# Nanobody design against ribonuclease VapC

The target is ribonuclease VapC from Actinomyces.

Target sequence: MIYYVDTSFLLLALLDQEGRAEAERVLQEGADEEALVSSALLEVELKQVASRAGLPGPAIDNALAEVELFSVDMVLREAGIVPGPIKTLDAVHVATAMALDSPLAPVAVLTHDRQMAACVRRCGLEVVDVAGNH

Starting nanobody, numbered sequentially: QVQLQESGGGLVQAGGSLRLSCAASRSILRLPIVNWYRQPPGMQRELVATITVFGGTNYADSVKGRFTISRDRARNTVYLQMNSLKPEDTGVYYCNAIRQFGSSGPPRSYWGQGTQVTVSS

Predicted complex (target, then binder):
């Protein structure tokens, strides 16, 4: 199982939010198997959110250290045809996750964002989120 | 740790063809960037071809039009099809996988043991 993580899920672990412990467990499972992946956009998004939330740079670097990042330019054409509604940058995430998915190594998308989760499901991929966010 | 295994090398006459294979031992690595390098006798190793995770390719000028890199995702294997072989193509061919991680660490690089290609005149 490959775990494709977005910013919303990482922030559960980085900020003291409900579901933190469960998010950390899932992220650690993915990291231990060298199967934690995302788009290069994740680093930009995470650093922008963390700047607003006051997270220190070393915390961001540590969170990203076990995440394998994939280039945006490799999926730009595919991102344009991801079935909407979806935000433009989230379409890049979905296209990247779809491109990594295969029968031998299926992708599960780790997200805490409801619009992202709905789009991922429309594309036939598994969604993983944490309990207790409602 | 990931291990890569090359196969398909051997002795071939000039003008002939070979297909090299690179297989990964773990399924999660079948998606990385894969390079083929070669090391001619007495020379330094040189990049020959690259395939990206989504199928983009690039080639050294010396092999363009003769070599084709491809990926079989179902078999987790990358191939180098080598046509119109020349004695200058003789060397040890290595596959290399590159995995890019977040901002503060170097890329993780994985190498095979190499396979010998010998092109006789």
């Amino acid at each position: 199982m490959i775990y494709y993580v977005d910013t919303s899920f990482l922030l559960l672990a980085l900020l003291d939010q409900e579901g933190r412990a469960e998010a950390e467990r899932v992220l650690q499972e993915g990291a231990d198997e060298e199967a934690l992946v995302s788009s290069a956009l994740l680093e930009v998004e995470l650093k922008q959110v963390a700047s607003r939330a006051g997270l220190p740079g070393p915390a961001i670097d540590n969170a990203l250290a076990e995440v394998e990042l994939f280039s945006v330019d490799m999926v730009l054409r595919e991102a344009g045809i991801v079935p909407g509604p979806i935000k433009t940058l989230d379409a890049v995430h979905v296209a990247t996750a779809m491109a990594l998915d295969s029968p031998l190594a299926p992708v599960a998308v780790l997200t805490h964002d409801r619009q992202m989760a709905a789009c991922v499901r429309r594309c036939g991929l598994e969604v993983v989120d944490v309990a207790g966010n409602h | 740790q990931v291990q890569l295994q090359e196969s398909g090398g051997g002795l071939v006459q000039a003008g002939g063809s070979l297909r090299l294979s690179c297989a990964a031992s773990r399924s999660i690595l079948r998606l990385p960037i894969v390079n083929w390098y070669r090391q001619p006798p007495g020379m330094q190793r040189e990049l020959v071809a690259t395939i990206t995770v989504f199928g983009g390719t690039n080639y050294a000028d010396s092999v363009k039009g003769r070599f084709t890199i491809s990926r079989d995702r179902a078999r987790n294997t990358v191939y180098l099809q080598m046509n119109s072989l020349k004695p200058e193509d003789t060397g040890v061919y290595y596959c290399n996988a590159i995995r890019q991680f977040g901002s503060s660490g170097p890329p993780r690089s994985y190498w095979g043991q190499g396979t010998q290609v010998t092109v006789s005149s």

All structures and outcomes here are computed predictions, not measurements.

## Design 1

Is S104->G, in CDR3, expected to enhance or reduce affinity?

Result: It is expected to enhance it. Binder S104 rests against target D61, whereas glycine only grazes target A65. Elsewhere, binder R30 gains packing against target I2. Glycine's flexibility may let the loop settle more comfortably. This design becomes the baseline.

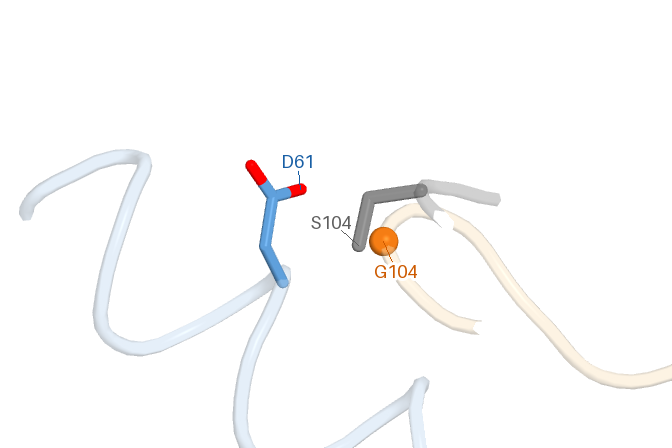
S104->G near target D61, with the old side chain gray, the new one orange and target residues blue. Here and below, any dashes link polar atoms that lie close in one sampled model; some don't hold up in repeat predictions, and the text doesn't count them.

## Design 2

Determine whether predicted binding rises after S103->N, in CDR3.

Result: No, it stays about level. Asparagine keeps the backbone hydrogen bond to target E43 but trades serine's hydrogen bonds with target K47 and D61 for packing against D61 and A65. Binder R108 also loses its salt bridge to target E66. Gains and losses may cancel, and the baseline stays.

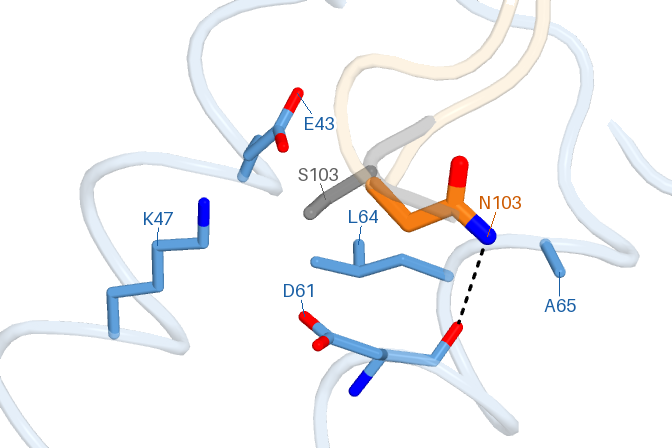
S103->N with target E43, K47, D61, L64 and A65.

## Design 3

Would the binder be predicted to bind better or worse after F54->K, in CDR2?

Result: Far worse, with no reliable binding pose. Binder F54 lies against target S71, D73 and M74. Lysine could in principle pair with D73, but this site seems to prefer a nonpolar side chain beside the methionine. The baseline stays.

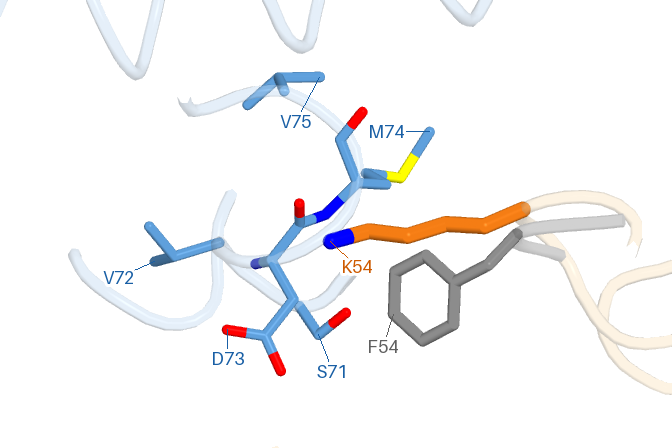
F54->K laid onto the baseline pose, with target S71, D73 and M74.

## Design 4

Is G102->D, in CDR3, likely to make the binder stickier toward the target?

Result: No, it is predicted to be far less sticky, and no convincing pose emerges. Binder G102 forms backbone-to-backbone hydrogen bonds with target L64 and V67. Such a close approach probably leaves little room for a side chain, or needs a bend that glycine adopts most easily. The mutation is dropped.

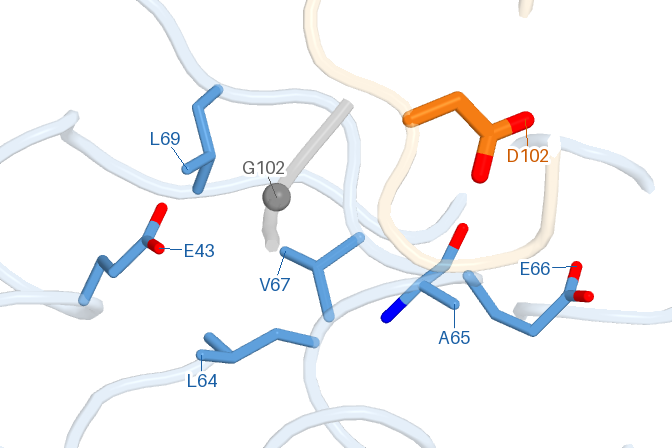
G102->D laid onto the baseline pose, with target E43, L64 and V67.

## Design 5

Is G105->V + R108->Q, both in CDR3, expected to enhance or reduce affinity?

Result: It is expected to reduce it. Valine packs against target A65, which glycine only brushes. However, binder R108 forms salt bridges with target E34 and E66, and neutral glutamine holds no lasting contact. The lost charge is a plausible cause, though neither mutation is tested alone. The baseline stays.

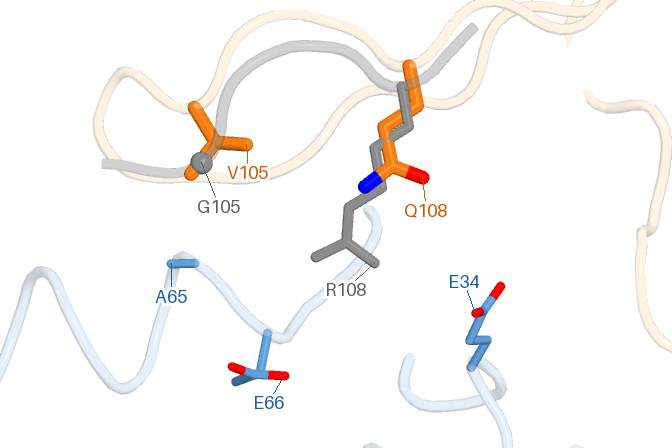
G105->V + R108->Q with target E34, A65 and E66.

## Design 6

Determine whether predicted binding rises after R26->Y + F101->H, in CDR1 and CDR3.

Result: No, it falls sharply, leaving no dependable pose. Binder R26 makes a salt bridge to target E33 and a hydrogen bond to its backbone, while binder F101 lies across target E66, V67 and E68. Tyrosine lacks the charge, and histidine is smaller and more polar than phenylalanine. Either change could be responsible, and neither is kept.

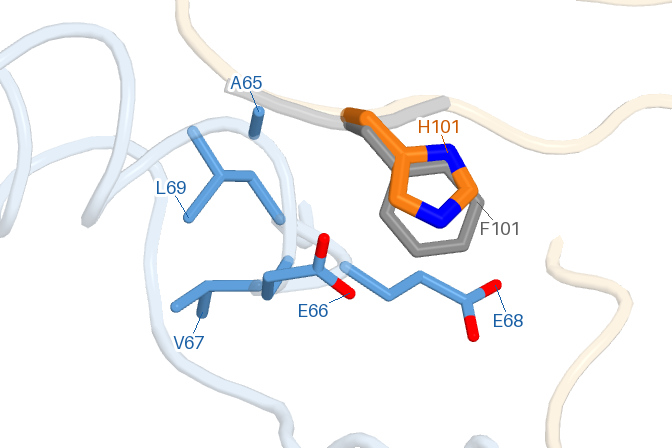
F101->H with target E66, V67 and E68.

## Design 7

Would the binder be predicted to bind better or worse after S27->G + P32->I + G102->L, in CDR1 and CDR3?

Result: Far worse, without a credible pose. In the baseline, binder S27 touches target L104, and binder P32 sits against target F70. Leucine at binder position 102 may disrupt the backbone pairing with target L64 and V67, as suspected for aspartate, but the CDR1 mutations could also contribute. The baseline stays.

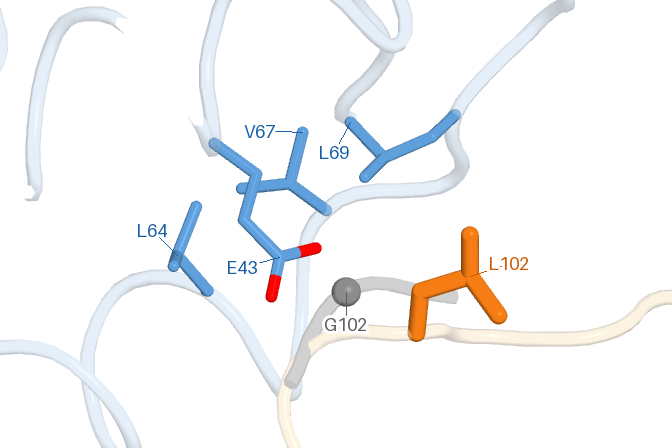
G102->L laid onto the baseline pose, with target E43, L64, V67 and L69.

## Design 8

Is G102->K + S103->N + G105->H, all in CDR3, likely to make the binder stickier?

Result: No, it is predicted to be far less sticky, with no trustworthy pose. S103->N is roughly neutral alone, and binder G105 only skims target A65, so suspicion falls on losing the glycine that pairs with target L64 and V67. Acidic, nonpolar and basic replacements there all appear in much poorer designs, although only aspartate is tested alone. Nothing is carried forward.

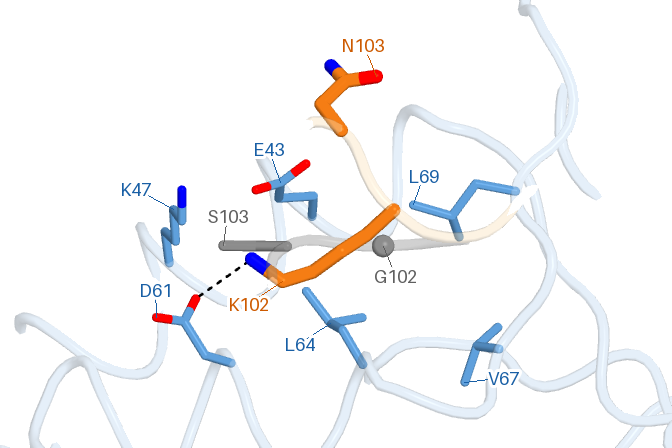
G102->K + S103->N with target E43, K47, D61, L64 and V67.

## Design 9

Is V53->Y + F54->V, both in CDR2, expected to enhance or reduce affinity?

Result: It is expected to enhance it. Both new residues pack against target M74, while position 53 gives up target F70 and position 54 gives up target S71 and D73. Binder S27 gains a hydrogen bond to the backbone of target L104. Position 54 can evidently do without a ring, and valine, unlike lysine, keeps it nonpolar. Neither mutation can be credited alone, and the pair enters the baseline.

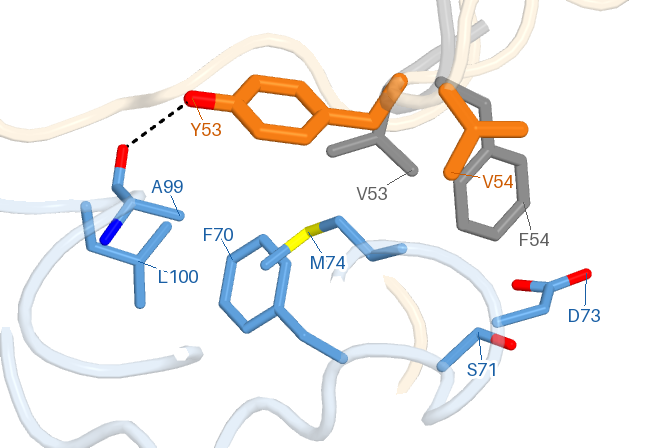
V53->Y + F54->V with target F70, S71, D73 and M74.

## Design 10

Determine whether predicted binding rises after F101->D, in CDR3.

Result: No, it drops steeply, and no reliable pose is found. Binder F101 covers target E66, V67 and E68. Aspartate removes that broad packing surface and brings a negative charge toward two glutamates. Together with the histidine design, this suggests a need for a large nonpolar side chain. The baseline stays.

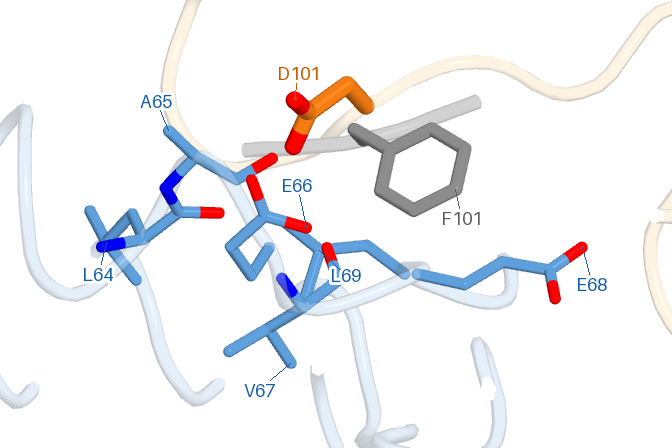
F101->D laid onto the baseline pose, with target E66, V67 and E68.

## Design 11

Would the binder be predicted to bind better or worse after R30->T, in CDR1?

Result: Better. Binder R30 packs against target I2, F70 and L100, and hydrogen-bonds to target S102 and the L100 backbone. Threonine reaches fewer residues, packing against target E68 and F70 and hydrogen-bonding to E68. Binder I28 also gains contact with target M1. The shorter side chain may let CDR1 sit more snugly. This becomes the baseline.

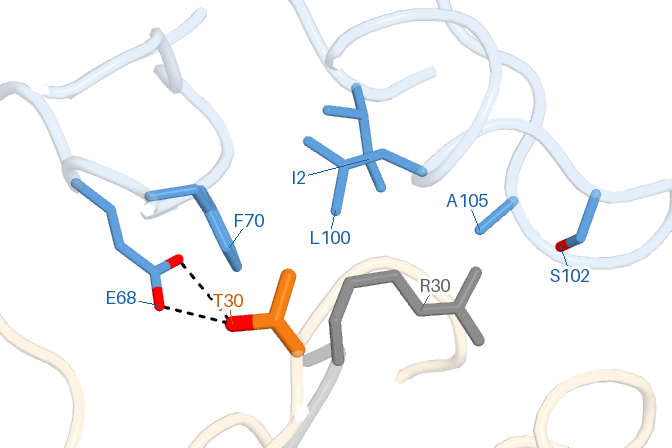
R30->T with target I2, E68, F70, L100 and S102.

## Design 12

Is I28->N + Y53->I + S103->N, one in each CDR, likely to make the binder stickier?

Result: Yes, it is predicted to be stickier. Binder N28 keeps isoleucine's contact with target A35 and replaces packing against target M1 with hydrogen bonds to the M1 backbone and target E33. Binder R26 loses its salt bridge to E33. Binder I53 retains target M74 and swaps target L100 for F70. Binder N103 keeps the backbone hydrogen bond to target E43 but packs against target D61 instead of hydrogen-bonding to it.

Since S103->N is about neutral in an earlier baseline, the gain may come from the other mutations, though neither is isolated. All three are carried forward.

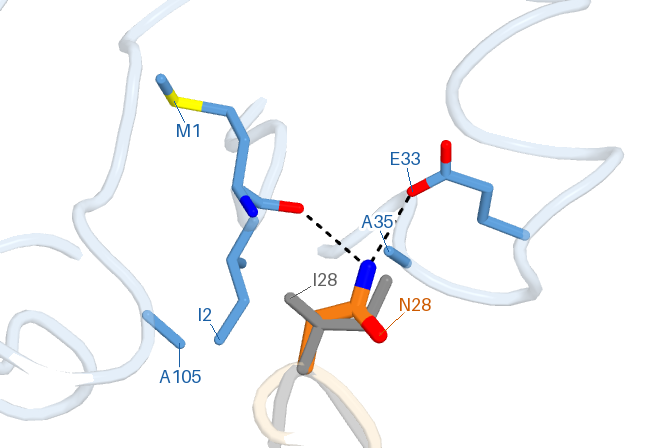
I28->N with target M1, E33 and A35.

## Design 13

Is P32->R, in CDR1, expected to enhance or reduce affinity?

Result: It is expected to reduce it greatly. Like proline, arginine packs against target F70, and it adds packing and a salt bridge with target E68. However, binder R26 loses its salt bridge to target E34, and binder N28 loses its hydrogen bonds to target M1 and E33. The local gain appears to come with a disturbed loop. The baseline stays.

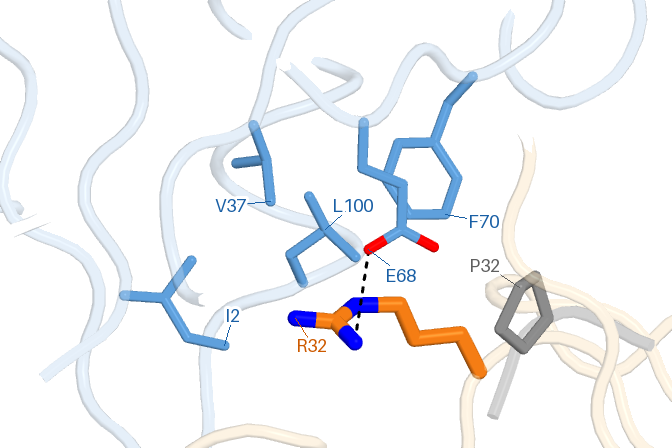
P32->R with target E68 and F70.

## Design 14

Determine whether predicted binding rises after P32->S, in CDR1.

Result: No, it falls sharply. Serine gives up proline's packing against target F70 and scarcely reaches target E68. Binder N28 gains a hydrogen bond to E68, but binder R26 loses its salt bridge to target E34, and binder S27 lets go of target L104. Again the effects spread along CDR1, and the mutation is dropped.

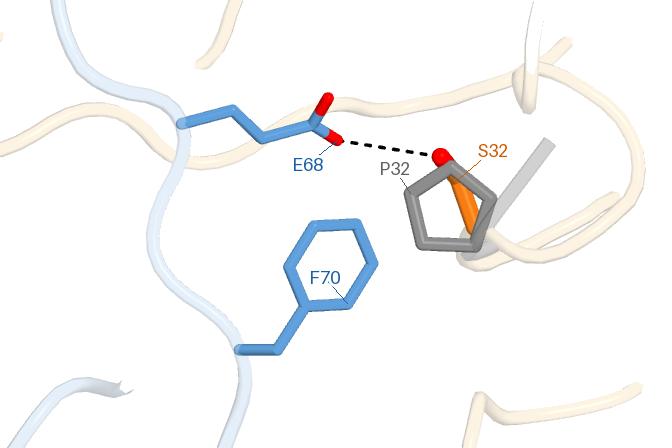
P32->S with target E68 and F70.

## Design 15

Would the binder be predicted to bind better or worse after P32->N, in CDR1?

Result: Far worse, with no convincing pose. Asparagine replaces the ring that rests on target F70 with a polar side chain. Since arginine fares badly even while touching F70, proline probably does more than pack: its rigid backbone may hold CDR1 in shape. The baseline stays.

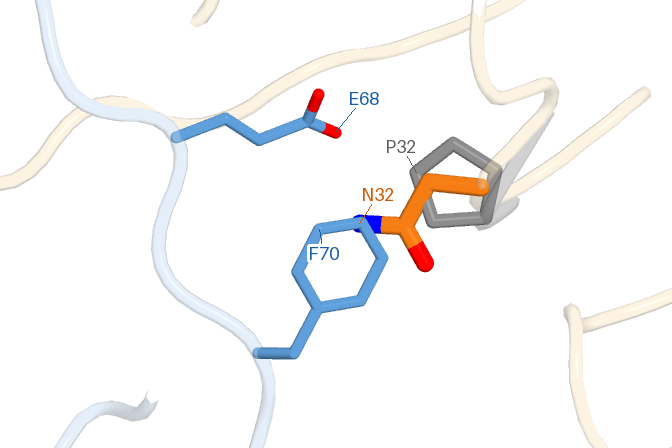
P32->N with target E68 and F70.

## The final design

Design 12 is the best overall, with a confidently modelled interface and far better predicted binding than the start. It carries I28->N + R30->T + V53->I + F54->V + S103->N + S104->G.

Final sequence: QVQLQESGGGLVQAGGSLRLSCAASRSNLTLPIVNWYRQPPGMQRELVATITIVGGTNYADSVKGRFTISRDRARNTVYLQMNSLKPEDTGVYYCNAIRQFGNGGPPRSYWGQGTQVTVSS

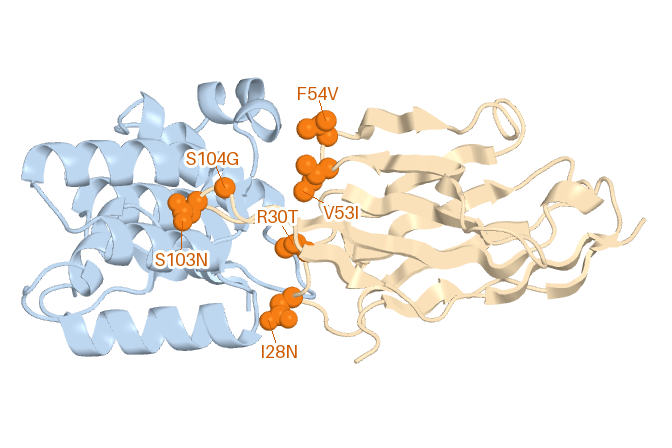
The final complex, with the target pale blue, the binder pale orange and side chains that differ from the start as orange spheres.

## What this target wants

The predictions favor a CDR3 that pairs backbone to backbone with the target: binder Q100 with target L69, and binder G102 with target L64 and V67. They favor glycine at binder positions 102 and 104 and a large nonpolar ring at 101, while 103 accepts serine or asparagine. Binder R99 and R108 supply positive charge for target E68 and E34, respectively.

In CDR1, they favor proline at 32 against target F70 and the short, polar threonine at 30 beside target E68. Binder R26 and N28 add polar contacts around target E33 and E34, though their individual worth is untested. In CDR2, nonpolar residues at 53 and 54 suit the patch formed by target F70 and M74.

The predictions argue against replacing binder G102 or P32, placing lysine at 54 or aspartate at 101, and, less certainly, removing the charge at 108. An added salt bridge is not favored when the rest of the loop loses its hold.